User: How does this 94-residue minibinder sit on its target, a bacterial YbhB/YbcL family Raf kinase inhibitor-like protein?

Target: MQLTSSSFQQGAEIPEYYTSDGEDASPELSWRDAPSGTKSFALIVHDPDAPRPGGFTHWTVYNIPPETGHIEENVPDTERVTGLGMQGKNDGGKIGYMGPAPPSGTHRYFFRLYALDTMLHLGVRATHKEVGDAIKGHVLAQAELMGTYQNKKERAA

Starting design: QKITFEEFKRLAQELKDLRKKLKASTSIEEALKYYQKMLKVVDKMLNVDVDSLTEEQKKEYLKSVRNSFNNATKVFQRQVFKLEALANGEPPYY

Predicted structure:
Amino acid sequence: MQLTSSSFQQGAEIPEYYTSDGEDASPELSWRDAPSGTKSFALIVHDPDAPRPGGFTHWTVYNIPPETGHIEENVPDTERVTGLGMQGKNDGGKIGYMGPAPPSGTHRYFFRLYALDTMLHLGVRATHKEVGDAIKGHVLAQAELMGTYQNKKERAA
Amino acid sequence: QKITFEEFKRLAQELKDLRKKLKASTSIEEALKYYQKMLKVVDKMLNVDVDSLTEEQKKEYLKSVRNSFNNATKVFQRQVFKLEALANGEPPYY
Repeated sequence: MQLTSSSFQQGAEIPEYYTSDGEDASPELSWRDAPSGTKSFALIVHDPDAPRPGGFTHWTVYNIPPETGHIEENVPDTERVTGLGMQGKNDGGKIGYMGPAPPSGTHRYFFRLYALDTMLHLGVRATHKEVGDAIKGHVLAQAELMGTYQNKKERAA
Repeated sequence: QKITFEEFKRLAQELKDLRKKLKASTSIEEALKYYQKMLKVVDKMLNVDVDSLTEEQKKEYLKSVRNSFNNATKVFQRQVFKLEALANGEPPYY
């Protein structure tokens, strides 16, 4: 299973449009080669370099339909998204995608997609911990896309 | 009252200018003021005479309106997060 974006390549810098310095829009994502038996997908976007214990989770999407291989750019910040599934709370306490805003240095932002053998029995507004616990024992495959973003002040210097 | 595609583009520029003012706000009340102005601009952008557009222009128009609404909401929520974090002595960035 492979996860890509039309907006940045693996290991490349995430364009400003998808960050706090731009529009905070979620990037487009595409994937292929999900295993047979996939019943749903979950997506977790995580920064392990954030200056807090456990890092910072920027986006959680779950119960993505098994026929889905694509997430459009700039997903609205709603609990349910027609054609996509459900969005959880990010670690900023809001529903949906919260873009990169590293306070210093260059941070890594991991987009992790999980193909699951079940739908998750979670309500709206699930935390990344609740989603992470619910996927245990159900993961058929996973894929990862990593982008970076540098603090804007340090870029100018 | 229908607007021209040129008026739609002028409104899109006004929206960019309002976004800059929202990002520069120093209180939630000020951020909310600019957010409300942005929503009024987005509402006006809905009034384009769609029948006068090519199919390519229709796709661009619909994506632009959707993005304008989502982007207004996102910039407001980001600014509220930043201002609340600063008020609580917490990191405003991640």

Advisor: All structures and outcomes here are computed, with no experiment behind them. The binder's third helix lies across target loops, its Lys74 pairing with Asp77, Arg78 with Asp24, and Phe81 resting on Met98. Its first helix reaches target Glu23, and its tail lies against Ala101 and Phe56. Each variant is compared with the parent, the best design so far.

User: What is the expected affinity change for the K63A, R66L, K74T variant?

Advisor: A large decrease, with no reliable pose. Binder Lys63 only grazes the target, but Arg66 hydrogen-bonds to target Asn74's backbone and Lys74 pairs with Asp77. Uncharged replacements probably suit this acidic surface poorly.

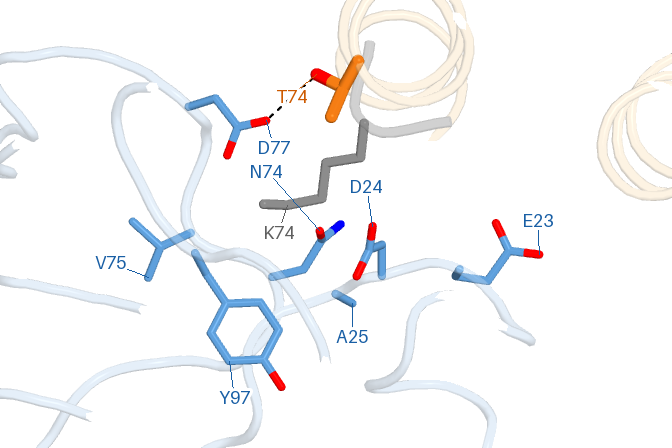
K74T near target Asp24, Ala25 and Asp77, with the old side chain gray, the new orange and target residues blue. Each close-up shows one of several predicted models, with close polar atoms joined by dashes; the text goes by what most predictions agree on, which may be fewer bonds.

User: If the binder carried K23R, K63R and R78Q, would binding get stronger?

Advisor: No, it is predicted to weaken greatly, leaving the placement uncertain. The lysine substitutions keep their charge, so suspicion falls on binder Arg78: glutamine cannot reproduce its salt bridge to target Asp24.

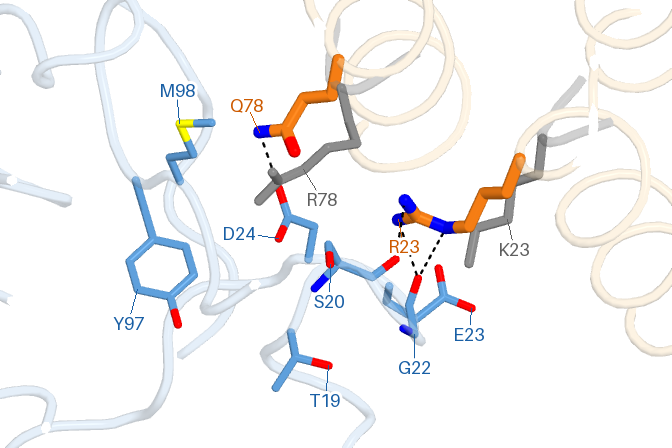
R78Q and K23R near target Ser20, Gly22, Asp24 and Met98.

User: Give a verdict on K74V with Q77R: tighter, looser, or same?

Advisor: Much looser in the prediction, with no dependable pose. Valine lacks the reach and charge binder Lys74 offers target Asp77. An arginine replacing Gln77, which only brushes that aspartate, apparently cannot compensate.

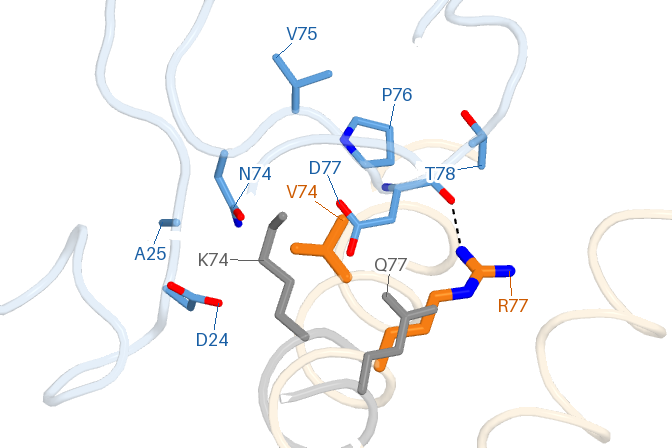
K74V and Q77R near target Asp24, Ala25 and Asp77.

User: Might the N67D, P92T, Y93E variant be expected to bind more poorly?

Advisor: No; it should bind better, and it becomes the parent. Binder Asp67 keeps the hydrogen bond to target Asn74, Glu93 lies on Ala101 and Pro103 as tyrosine does, and position 92 still makes no lasting contact. Binder Gln77 and Val80 gain packing on target Lys94, while other contacts go. No single substitution can be credited.

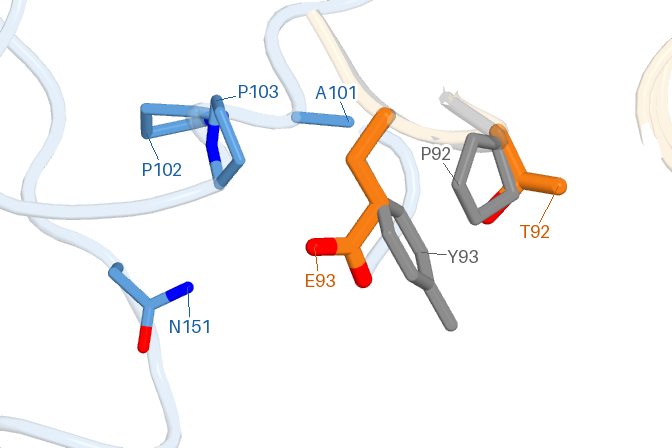
Y93E and P92T near target Ala101 and Pro103.

User: How is affinity expected to change with F81L, E84W and E93V?

Advisor: It falls steeply. Binder Leu81 loses phenylalanine's packing on target Gly92 and Met98, Trp84 gives up a salt bridge to Lys94, and Val93 hardly reaches Pro103. These greasy replacements seem to fit poorly.

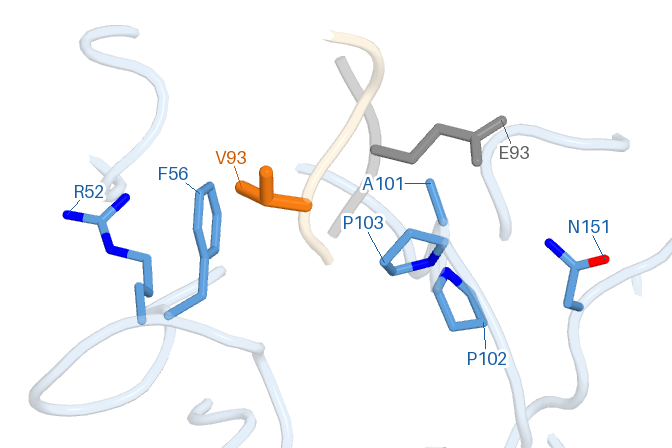
E93V near target Phe56, Ala101 and Pro103.

User: Would D67Y, E93L and Y94D strengthen binding?

Advisor: No, the prediction is far weaker, without a trustworthy pose. Binder Tyr94 nestles against target Ala50, Pro51, Arg52 and Phe56, where a small, charged aspartate plausibly fits badly. Replacing binder Asp67, which bonds to target Asn74, or Glu93 may also hurt.

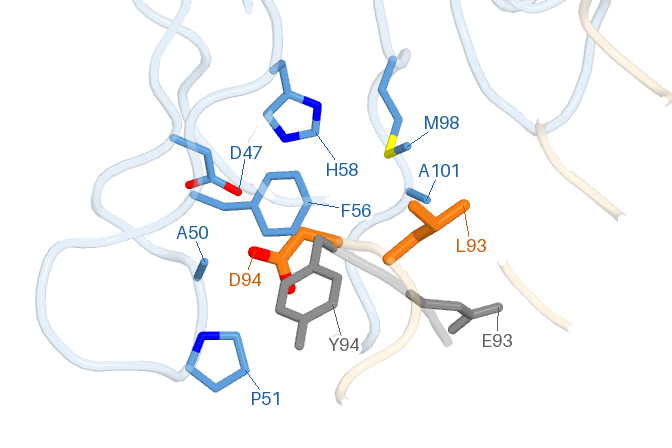
Y94D and E93L near target Pro51, Phe56 and Ala101.

User: Tighter, looser, or the same with F81M and E84Y?

Advisor: Far looser, as modelled. Binder Met81 shifts from target Gly92 and Met98 to Lys94, and Tyr84 loses the salt bridge there. Binder Arg66 and Asn70 also release target Asn74's backbone, suggesting that the disturbance travels along the helix.

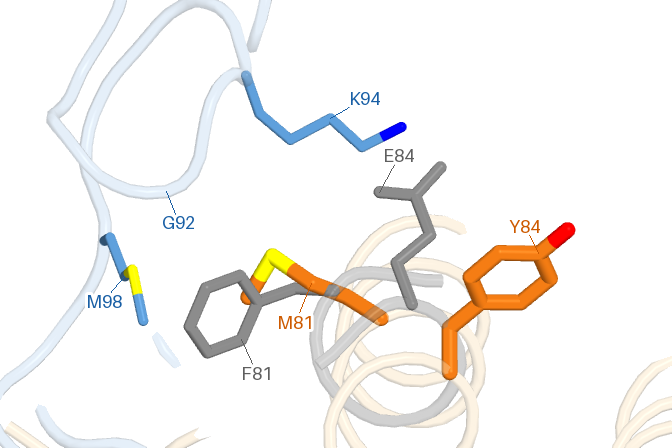
F81M and E84Y near target Gly92, Lys94 and Met98.

User: Should we expect poorer binding from D67E, V80A and F81M?

Advisor: Yes, much poorer binding is expected. Binder Met81 keeps phenylalanine's partners this time, but Ala80 no longer reaches target Lys94. The longer Glu67 loses the bond to target Asn74 and sits near Glu73, which may repel it.

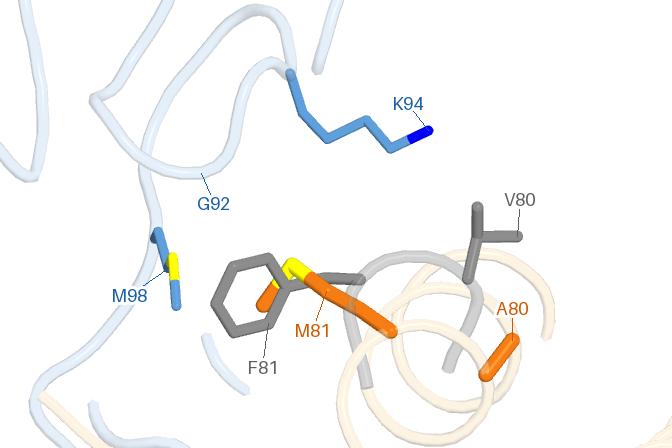
F81M and V80A near target Gly92, Lys94 and Met98.

User: What affinity change is expected for N70L, K74W and E93V?

Advisor: A large drop, with no convincing pose. Leucine cannot make binder Asn70's hydrogen bond to target Asn74's backbone, and tryptophan puts uncharged bulk where lysine meets Asp24 and Asp77. Either could be costly, as could Val93.

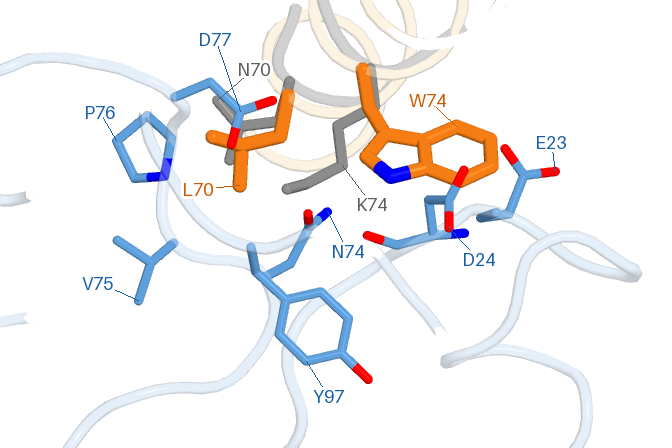
K74W and N70L, laid onto the parent's pose, near target Asp24, Asn74 and Asp77.

User: With E84D and E93Q, would binding get stronger?

Advisor: No, predicted binding stays about the same, and the parent stands. The shorter binder Asp84 loses the salt bridge to target Lys94, while Gln93 still lies on Ala101 and Pro103. Neither that bridge nor a charge at 93 looks essential.

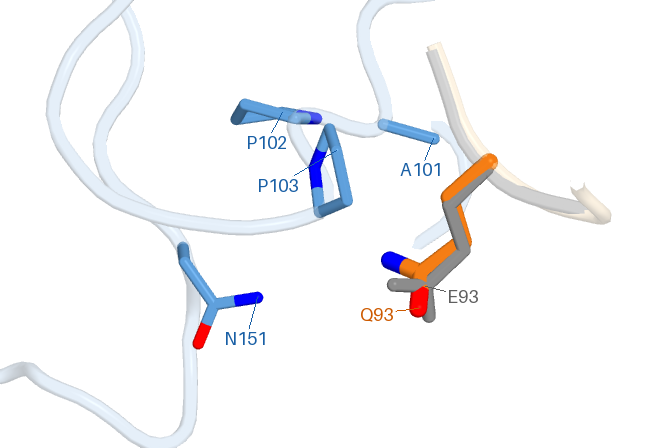
E93Q near target Ala101 and Pro103.

User: What is the verdict on D67A, N71H and R78D?

Advisor: Much looser by prediction, with no settled pose. Binder Asp67 and Asn71, both hydrogen-bonded to target Asn74, are replaced. Asp78 also puts a negative charge where arginine pairs with target Asp24, probably turning attraction into repulsion.

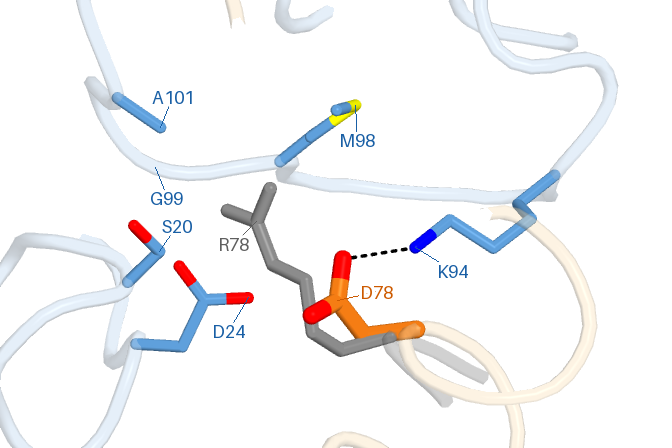
R78D near target Ser20, Asp24 and Met98.

User: Might D67P, K74F and Y94N bind more poorly?

Advisor: Yes, far poorer binding is expected, and the pose is unresolved. Proline can distort the binder's helix, phenylalanine cannot pair with target Asp77, and asparagine offers Phe56 little nonpolar surface. Their effects cannot be separated.

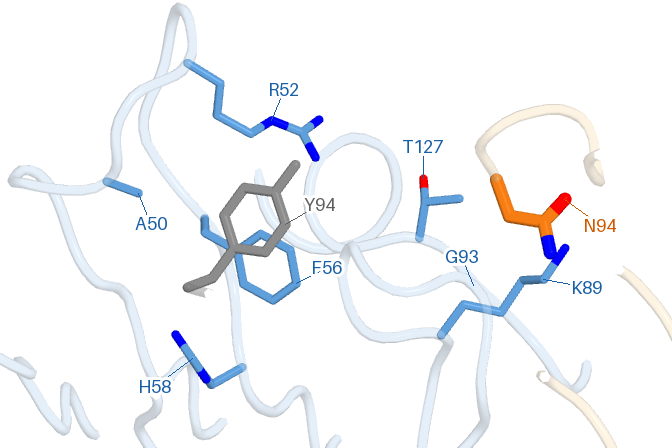
Y94N, laid onto the parent's pose, near target Ala50, Arg52 and Phe56.

User: What is the expected affinity change for N71K, K74R and E93D?

Advisor: A large decrease. Binder Arg74 keeps the bridge to target Asp77 but leaves Ala25, Lys71 loses asparagine's bond to Asn74, and Asp93 retains its packing. Binder Arg66 and Asn70 lose their holds on the target backbone, so the longer side chains may unsettle the helix.

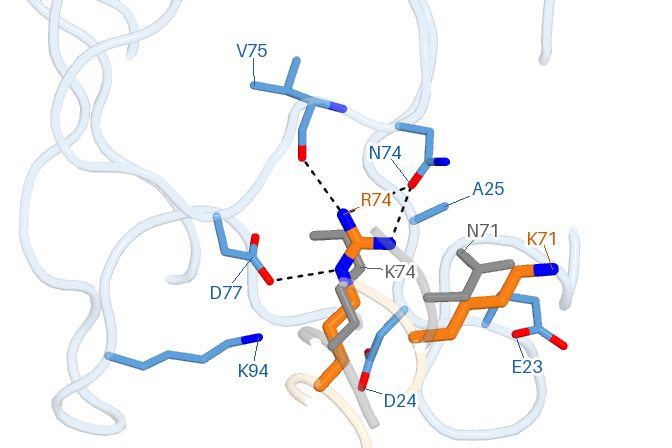
K74R and N71K near target Glu23, Asn74 and Asp77.

User: If the binder carried R19F and E93D, would binding get stronger?

Advisor: Yes, it is predicted to strengthen, making this the new parent. Binder Phe19 packs against target Glu23 in place of a salt bridge, and Lys23 gains hydrogen bonds to the backbone of Ser20 and Gly22. Asp93 stays on target Ala101 and Pro103. The first helix may sit better, though neither substitution is tested alone.

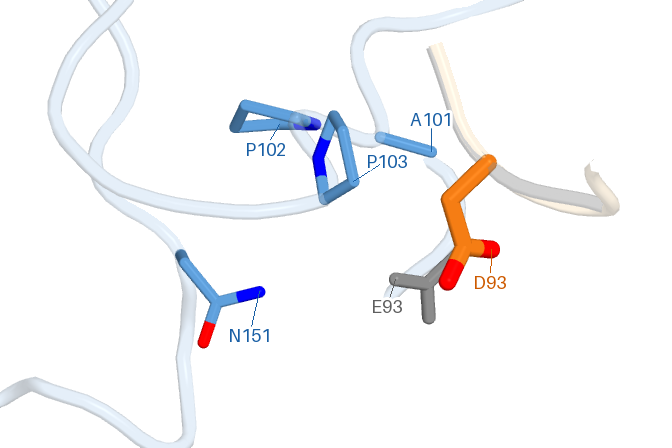
E93D near target Ala101 and Pro103.

User: Is R10K, F81W, N88K tighter, looser, or the same?

Advisor: About the same in the prediction, so the parent stays. Binder positions 10 and 88 make no lasting target contact either way. Trp81 keeps the packing on target Gly92 and Met98, adds Lys94, and hydrogen-bonds to Gly92's backbone. A larger ring seems tolerated.

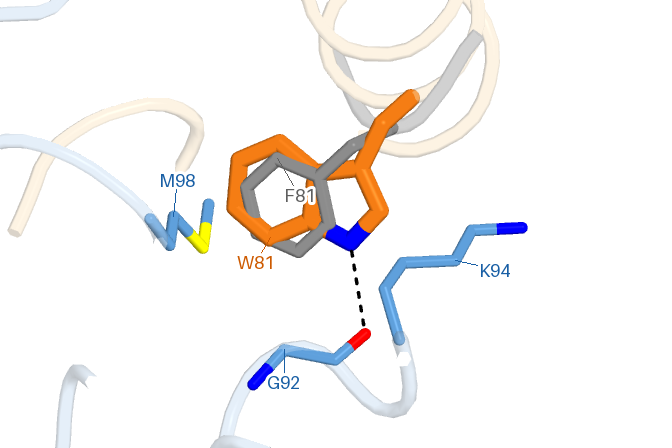
F81W near target Gly92, Lys94 and Met98.

User: Might F81W with Y94I be expected to bind more poorly?

Advisor: No; binding should be similar, and the parent is kept. Binder Trp81 again meets target Gly92 and Met98. Ile94 loses tyrosine's contacts with target Arg52 and Tyr109 but keeps the packing on Phe56 and the backbone bond to Ala101, which may suffice.

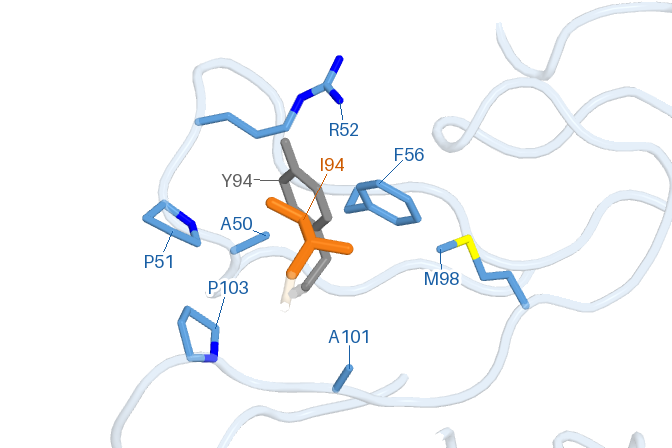
Y94I near target Arg52, Phe56 and Ala101.

User: Which design comes out best?

Advisor: The one carrying R19F, N67D, P92T and Y93D, predicted to bind far better than the start, with a confidently modelled interface.

Final design: QKITFEEFKRLAQELKDLFKKLKASTSIEEALKYYQKMLKVVDKMLNVDVDSLTEEQKKEYLKSVRDSFNNATKVFQRQVFKLEALANGEPTDY

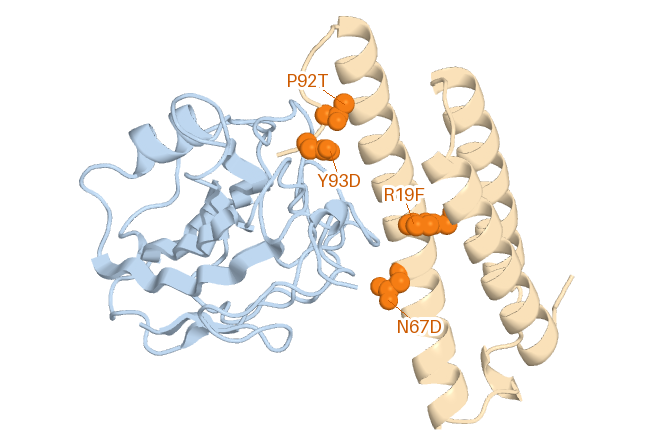
The final complex, target pale blue and binder pale orange, with side chains that differ from the start as orange spheres.

User: What does this target want from a binder?

Advisor: The predictions favor binder Lys74 and Arg78 facing target Asp77 and Asp24, with Arg66 and short polar side chains at 67, 70 and 71 holding the loop around target Asn74. They favor an aromatic ring at binder 81 against target Met98, and tyrosine or isoleucine at 94 against Phe56. Binder 93 accepts aspartate, glutamate or glutamine, and Phe19 fits against target Glu23.

Since substitutions come in groups, the cautions are inferences: avoid replacing binder Lys74, even with arginine, or removing Arg78's charge, and be wary of leucine or methionine at 81, bulky rings at 84, valine or leucine at 93, and small polar residues at 94.